# Mutations in a minibinder against a YdhG-like protein

The target was a YdhG-like domain-containing protein from Chloroflexota.

Target: MTDKKIFTTIDEYISTFPGEIQAVLEKVRQTIRKAAPEAAETISYGIPTFNLNGKHLVFFAGWKHHLSLHPIPAGDEVFQQELSHYKRAKGTIQFPFDKPIPYDFVEQIVTLLQRESPEKER

Starting binder: GDKEVERRLKRVLKELKKMGFSDKALKKTKKAVKNVMKEVPGEDVKEQPEAIELQMELGDIFIEGKPGITRKKAENLAVNVFANIFLN

Predicted structure:
């Protein structure tokens, strides 16, 4: 099997993108850090990852035309209504770069992911 | 297309067996890859949500399928397995 290079830090990952995309990814990173200040940064599955309590809390990635977040929390019906405005597939939500990135909604997603995470599972 | 992906899957399964993964893990790997192929053409998988979720599913399979493998090694193997099946 051919080995694929895997980035070791979020800084290294972000540095591979065009400058305007780097700024978006950095702001997403800071938004997640604000919402989950005890989460640790790493790379898992080749993409930026935040771990909390020994488990993967949230992943984000930059693509050619959009930003993705994984997983999507269950939330309540109000959250699901807001979620319905965005393109999604299975456990991934997409935010196109050609529209304003909803950083407040990203923060809400991460807050819900923390609330829904098992506190005793390590 | 899909025939090329299936050939690469067979090669990868043989390599995973040589690495010491259980027959149960090989069967789960085959099933996971074939399930994605039912939803997305093999050439398009790399830019789909299924790519990320398949890699995560493979990582879980590898953690269970070889006692003593580290989480990091299982995750990196999942990335490499995906790339060898679906990417050039």
């Amino acid at each position: 099997m051919t080995d694929k290079k895997i980035f070791t830090t979020i800084d290294e990952y972000i540095s591979t993108f065009p400058g305007e995309i780097q700024a978006v990814l950095e702001k997403v990173r800071q938004t997640i850090r604000k919402a989950a200040p005890e989460a640790a940064e790493t790379i898992s599955y080749g993409i930026p990852t935040f771990n909390l309590n020994g488990k993967h809390l949230v992943f984000f990635a930059g693509w050619k035309h959009h930003l993705s977040l994984h997983p999507i929390p269950a939330g309540d019906e109000v959250f699901q209504q807001e979620l319905s405005h965005y393109k999604r597939a299975k456990g991934t939500i997409q935010f196109p770069f050609d529209k304003p990135i909803p950083y407040d909604f990203v923060e809400q997603i991460v807050t819900l992911l923390q609330r829904e995470s098992p506190e005793k599972e390590r | 297309g899909d025939k090329e992906v299936e050939r690469r899957l067979k090669r990868v399964l043989k390599e995973l067996k040589k690495m010491g993964f259980s027959d149960k893990a090989l069967k789960k790997t085959k099933k996971a890859v074939k399930n994605v192929m039912k939803e997305v053409p093999g050439e398009d998988v790399k830019e789909q949500p299924e790519a990320i979720e398949l890699q995560m599913e493979l990582g879980d399979i590898f953690i269970e399928g070889k006692p003593g493998i580290t989480r990091k090694k299982a995750e990196n193997l999942a990335v490499n397995v995906f790339a060898n099946i679906f990417l050039n």

Nothing was measured experimentally: all structures and binding outcomes were computed predictions.

## p.Ile52Leu, p.Met56Phe

In binder helix 3, Ile52 touched target Trp63, and Met56 lay against target Tyr45, Phe59 and His70. The variant's predicted grip was tighter, and it became the working design. Leu52 now met target Ile47, while Phe56 kept methionine's partners. A phenyl ring plausibly suited that aromatic patch, although neither mutation was tested alone.

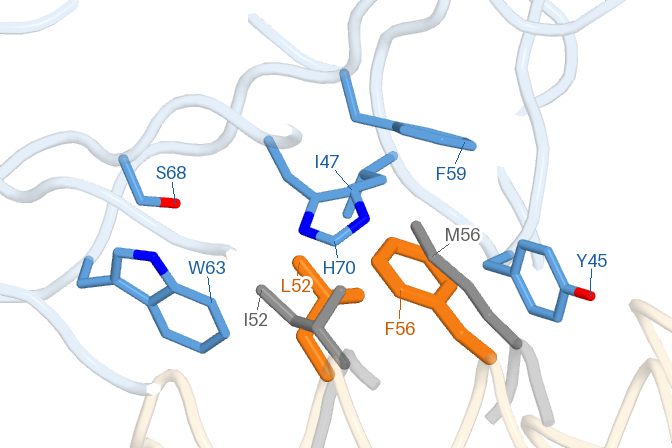
Mutations p.Ile52Leu and p.Met56Phe (old side chains gray, new orange) with target Tyr45, Ile47, Phe59, Trp63 and His70 (blue). Throughout, dashed lines are the polar contacts of just the one model drawn; the text goes by what most predictions agree on, which may be fewer bonds.

## p.Glu6Leu, p.Glu53Ser, p.Val81Ile

Binder Glu53 hydrogen-bonded to target His70 and the Gly91 backbone and touched Lys90. Binder Val81 met target Met1; Glu6 had no stable partner. This variant was expected to bind more tightly and was carried forward. Ser53 kept only target Lys90, Ile81 stayed on Met1, and binder Arg71 gained a bond to the target's Arg122 backbone. Glutamate's hydrogen bonds were apparently dispensable.

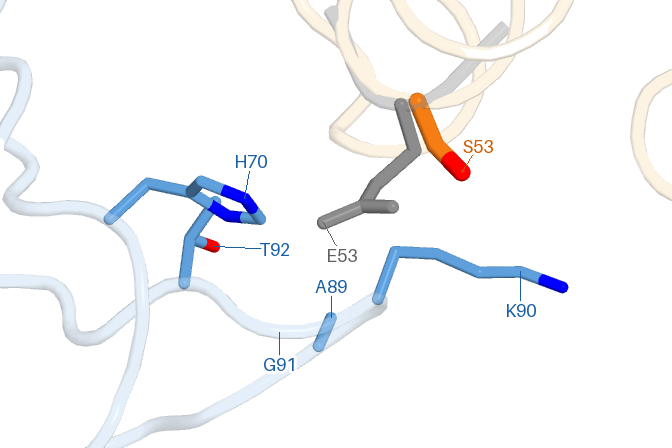
Mutation p.Glu53Ser with target His70, Lys90 and Gly91.

## p.Gly1Ser, p.Phe21Val, p.Phe62Leu, p.Asn88Tyr

None of the replaced binder residues consistently touched the target. Binding was predicted to be better, and the mutations joined the working design. Tyr88 and binder Asn84 packed against target Thr2, and binder Glu15 gained a bond to the target's Met1 backbone, while Arg71's bond disappeared. Fuller coverage of the target's N-terminus may have helped.

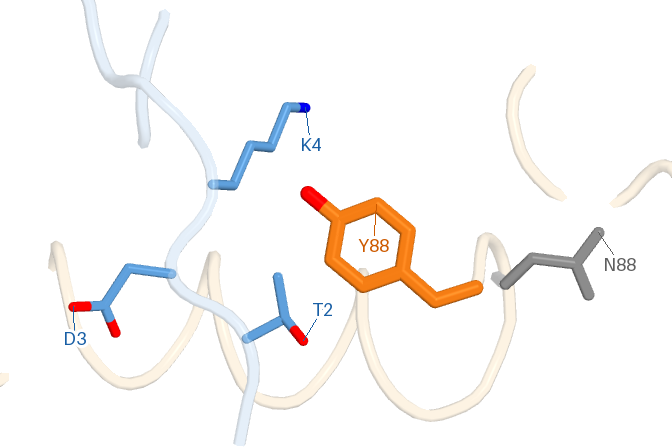
Mutation p.Asn88Tyr with target Thr2, Asp3 and Lys4.

## p.Glu50Trp, p.Asp60Leu, p.Lys72Glu, p.Asn76His

Binder Glu50 touched target Lys90, Asp60 grazed target Tyr45, Lys72 bonded to the target's Ile43 backbone, and Asn76 met target Ile6. Introducing these mutations greatly weakened modelled binding, and they were dropped. The binder shifted: Trp50 reached target Phe17, Trp63 and Lys64, Leu60 met target His70, and positions 72 and 76 disengaged. The new packing probably could not replace the original anchors.

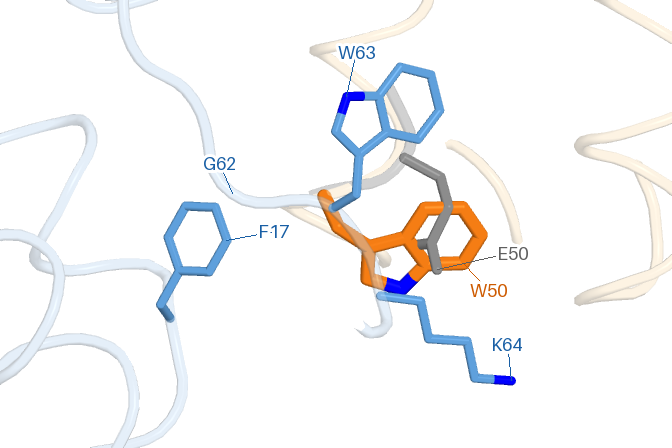
Mutation p.Glu50Trp with target Phe17, Trp63 and Lys64, the old binder overlaid on the new pose.

## p.Lys46Tyr, p.Ala78Phe, p.Val79Ile, p.Asn80Lys

Binder Lys46 skimmed target Trp63. In helix 4, Ala78 and Val79 covered target Tyr45, Val79 also met target Ile6, and Asn80 engaged target Asp3 and the Lys4 backbone. The predicted grip was far looser, and the variant was discarded. It could not be placed reliably; larger side chains may have crowded Tyr45.

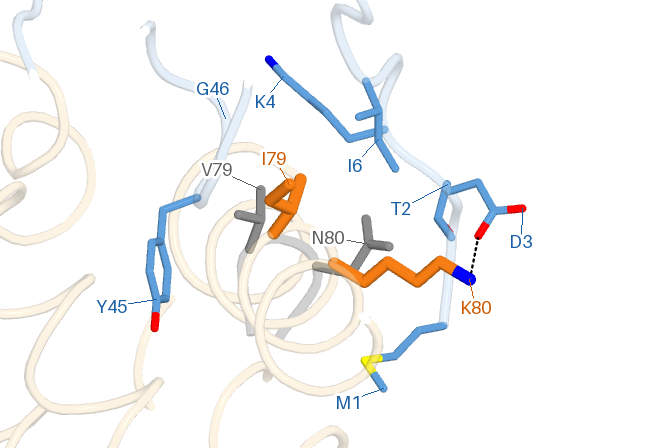
Mutations p.Val79Ile and p.Asn80Lys with target Asp3, Lys4, Ile6 and Tyr45.

## p.Glu15Pro, p.Glu47Asp, p.Asp60Asn, p.Asn84Phe

Binder Glu15, Glu47 and Asn84 hydrogen-bonded to the target backbone at Met1, Lys64 and Thr2, respectively; Asp60 brushed target Tyr45. Much weaker binding was expected, so the working design stood. Asn60 remained marginal and the other mutated positions lost contact. Proline may have distorted helix 1, and phenylalanine lacked asparagine's hydrogen-bonding amide.

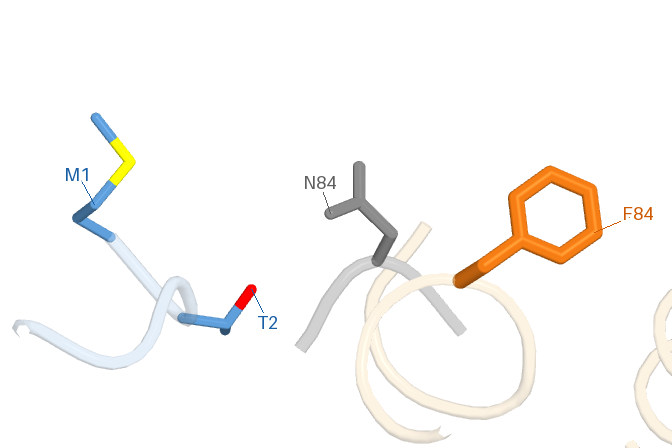
Mutation p.Asn84Phe with target Met1 and Thr2.

## p.Glu15Tyr, p.Glu39Asp, p.Glu75Gly

Binder Glu15 held target Met1, and Glu39 formed a salt bridge with target Lys90. Binder Glu75 hydrogen-bonded to target Ser44 and His56 and touched Tyr45. Predicted binding was far poorer, and the variant was rejected. No dependable pose emerged. Glycine removed a bonding carboxylate and possibly destabilized helix 4.

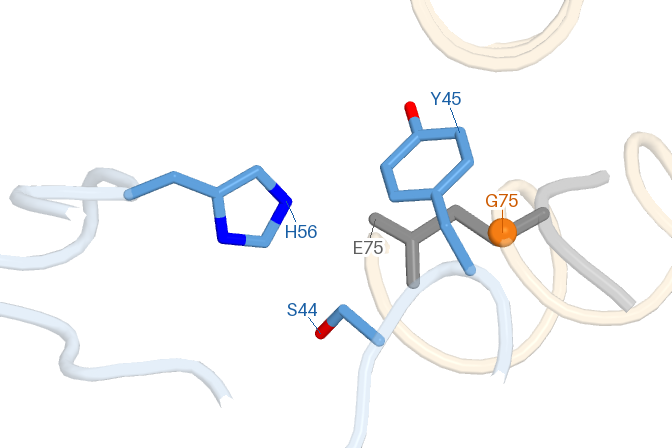
Mutation p.Glu75Gly with target Ser44, Tyr45 and His56.

## p.Val12Ile, p.Glu15Phe, p.Gln55Leu

Binder Val12 and Glu15 lay against target Met1, while Gln55 grazed target Tyr45. The mutations sharply weakened computed binding and were not kept. Ile12 and Phe15 still touched Met1, and Leu55 stayed peripheral. Glu15's hydrogen bond was gone, suggesting that hydrophobic packing was an inadequate substitute.

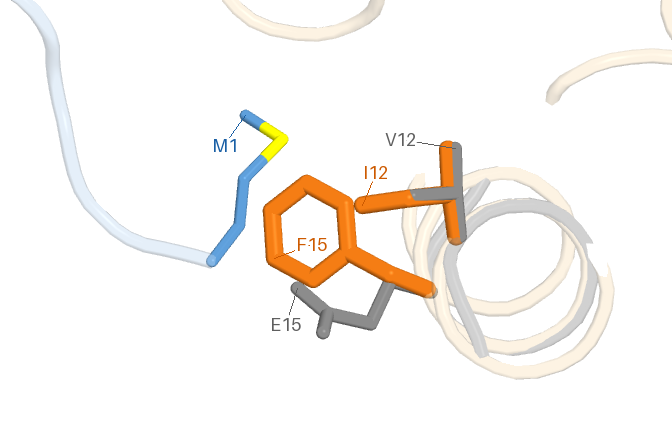
Mutations p.Val12Ile and p.Glu15Phe with target Met1.

## p.Met19Phe, p.Glu47Asn, p.Asp60Gln, p.Ile81Leu

Binder loop residue Glu47 engaged target Trp63 and Lys64. Binder Met19 and Ile81 skimmed target Met1, as Asp60 did target Tyr45. The modelled grip was much looser, and the variant was set aside. Leu81 packed against Met1 and Gln60 stayed marginal, but Phe19 and Asn47 made no lasting contact. Asparagine was perhaps too short to reach Lys64.

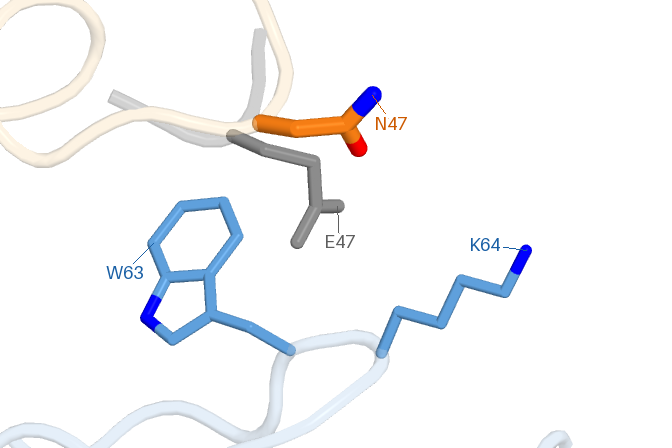
Mutation p.Glu47Asn with target Trp63 and Lys64.

## p.Glu15Asp, p.Phe56Leu, p.Asn84Met

Binder Glu15 and Asn84 held the target's N-terminus, and Phe56 occupied its aromatic patch. The variant was expected to bind far more weakly and was dropped. Its placement was uncertain, but a shorter acid, a missing ring and a lost amide could each have contributed.

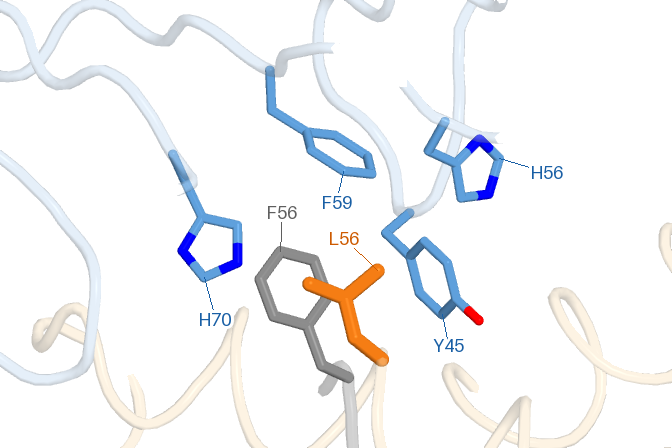
Mutation p.Phe56Leu with target Tyr45, Phe59 and His70.

## p.Leu52His, p.Ser53Ile, p.Gln55Leu, p.Val79Leu

Binder Leu52 met target Ile47, Ser53 met target Lys90, and Val79 covered target Ile6 and Tyr45, the latter grazed by binder Gln55. Binding was predicted to be much poorer, and the working design stayed. Packing nevertheless spread: His52 added target Ala61 and Trp63, Leu55 settled on Tyr45, and Leu79 added target Lys4. The rearrangement may have displaced other anchors, since binder Glu47 lost its bond to target Lys64.

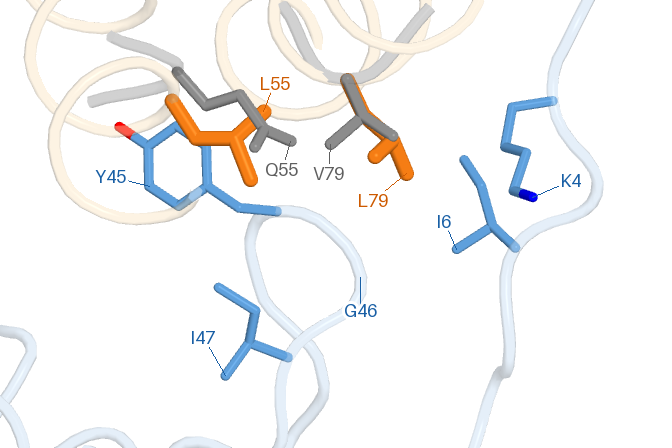
Mutations p.Gln55Leu and p.Val79Leu with target Lys4, Ile6 and Tyr45.

## p.Glu47Asp, p.Glu75Arg, p.Ala83Val

Binder Glu47 engaged target Trp63 and Lys64, Glu75 bonded to target Ser44 and His56, and Ala83 touched target Lys4. These mutations severely weakened predicted binding and were discarded. No reliable arrangement was found. Arginine, longer and positively charged, probably could not replace glutamate as a hydrogen-bond acceptor.

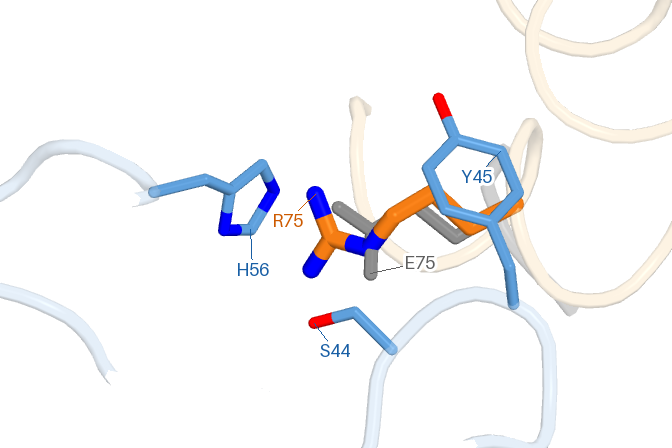
Mutation p.Glu75Arg with target Ser44, Tyr45 and His56.

## p.Met19Ile, p.Glu39Met, p.Pro49Thr, p.Glu75Gly

Binder Met19 brushed target Met1, Glu39 paired with target Lys90, Pro49 covered target Ala89 and Lys90, and Glu75 held target Ser44 and His56. The computed grip was far looser, and the variant was rejected. Ile19 disengaged and Thr49 kept only Ala89. Losing the salt bridge and Glu75's hydrogen bonds probably contributed.

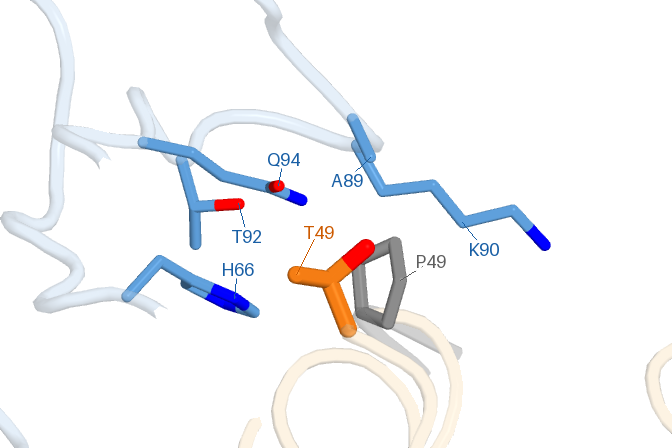
Mutation p.Pro49Thr with target Ala89 and Lys90.

## p.Leu16Val, p.Gln55Ser, p.Gly59Val

Binder Leu16 lightly touched target Met1, as Gln55 and Gly59 did target Tyr45. Far weaker binding was expected, and the mutations were not retained. The pose was unresolved, and the faint original contacts did not explain the loss.

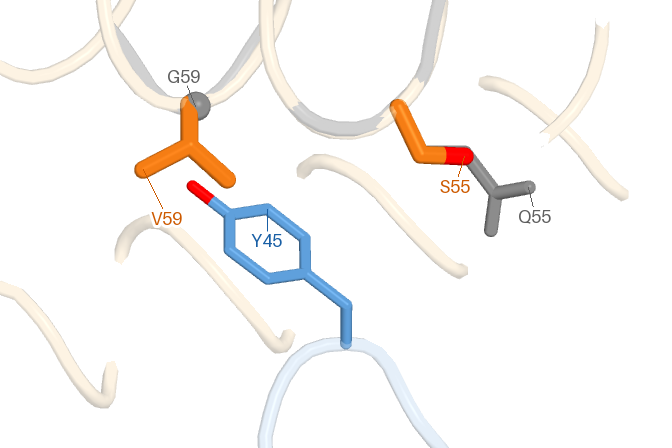
Mutations p.Gln55Ser and p.Gly59Val with target Tyr45, the variant overlaid on the earlier pose.

## p.Ile81Leu, p.Ala83Asn, p.Tyr88Leu

Binder Ile81 grazed target Met1, Ala83 met target Lys4, and Tyr88 rested on target Thr2. Predicted binding was poorer, and the variant was dropped. Leu81 packed against Met1 and Asn83 kept Lys4, but Leu88 and binder Asn84 no longer packed against Thr2, a possible cause.

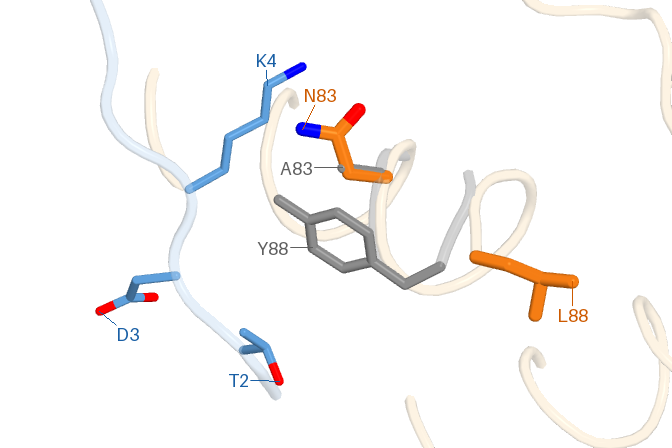
Mutations p.Ala83Asn and p.Tyr88Leu with target Thr2, Asp3 and Lys4.

## p.Glu39Ile, p.Lys72Tyr, p.Asn84Leu

Binder Glu39, Lys72 and Asn84 made polar links to target Lys90, Ile43 and Thr2, respectively. Replacing them greatly weakened modelled binding, and the working design remained. Ile39 and Tyr72 lost contact, Leu84 kept only target Met1, and binder Glu15 lost its hydrogen bond. Less polar side chains apparently could not sustain these attachments.

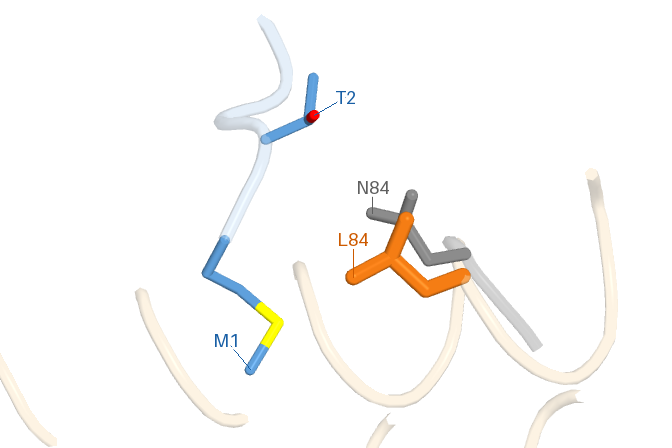
Mutation p.Asn84Leu with target Met1 and Thr2.

## Final design and target preferences

The best design combined p.Gly1Ser, p.Glu6Leu, p.Phe21Val, p.Ile52Leu, p.Glu53Ser, p.Met56Phe, p.Phe62Leu, p.Val81Ile and p.Asn88Tyr. It was predicted to bind far better than the starting binder, with a confidently modelled interface.

Final binder: SDKEVLRRLKRVLKELKKMGVSDKALKKTKKAVKNVMKEVPGEDVKEQPEALSLQFELGDILIEGKPGITRKKAENLAVNIFANIFLY

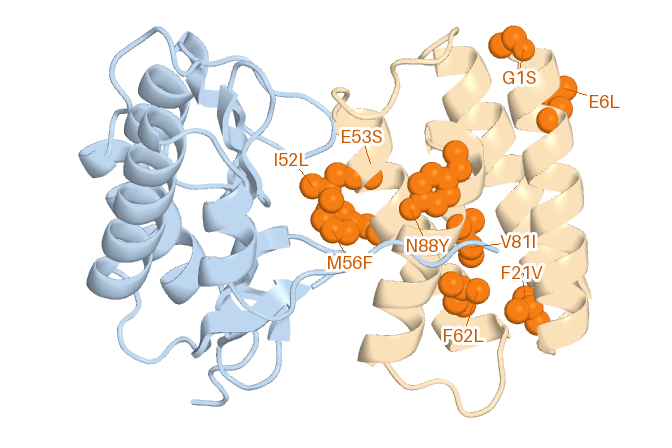
The final complex, with the target pale blue, the binder pale orange and mutated side chains as orange spheres.

Because mutations always came in groups, individual preferences remained inferences. The predictions favored a hydrophobic center: binder Phe56 against target Tyr45, Phe59 and His70, Leu52 against target Ile47, and compact Ala78 and Val79 over target Tyr45. Small Ser53 suited the neighborhood of target Lys90.

Around this center, they favored binder glutamates at 15, 39, 47 and 75, reaching target Met1, Lys90, Lys64 and the Ser44/His56 pair, respectively. Binder Lys72 and Asn84 supplied hydrogen bonds to the target backbone, and aromatic Tyr88 covered target Thr2. The predictions disfavored shortening these polar anchors, reversing their charges, trading them for hydrophobic groups or adding bulk near target Tyr45, even when new contacts formed.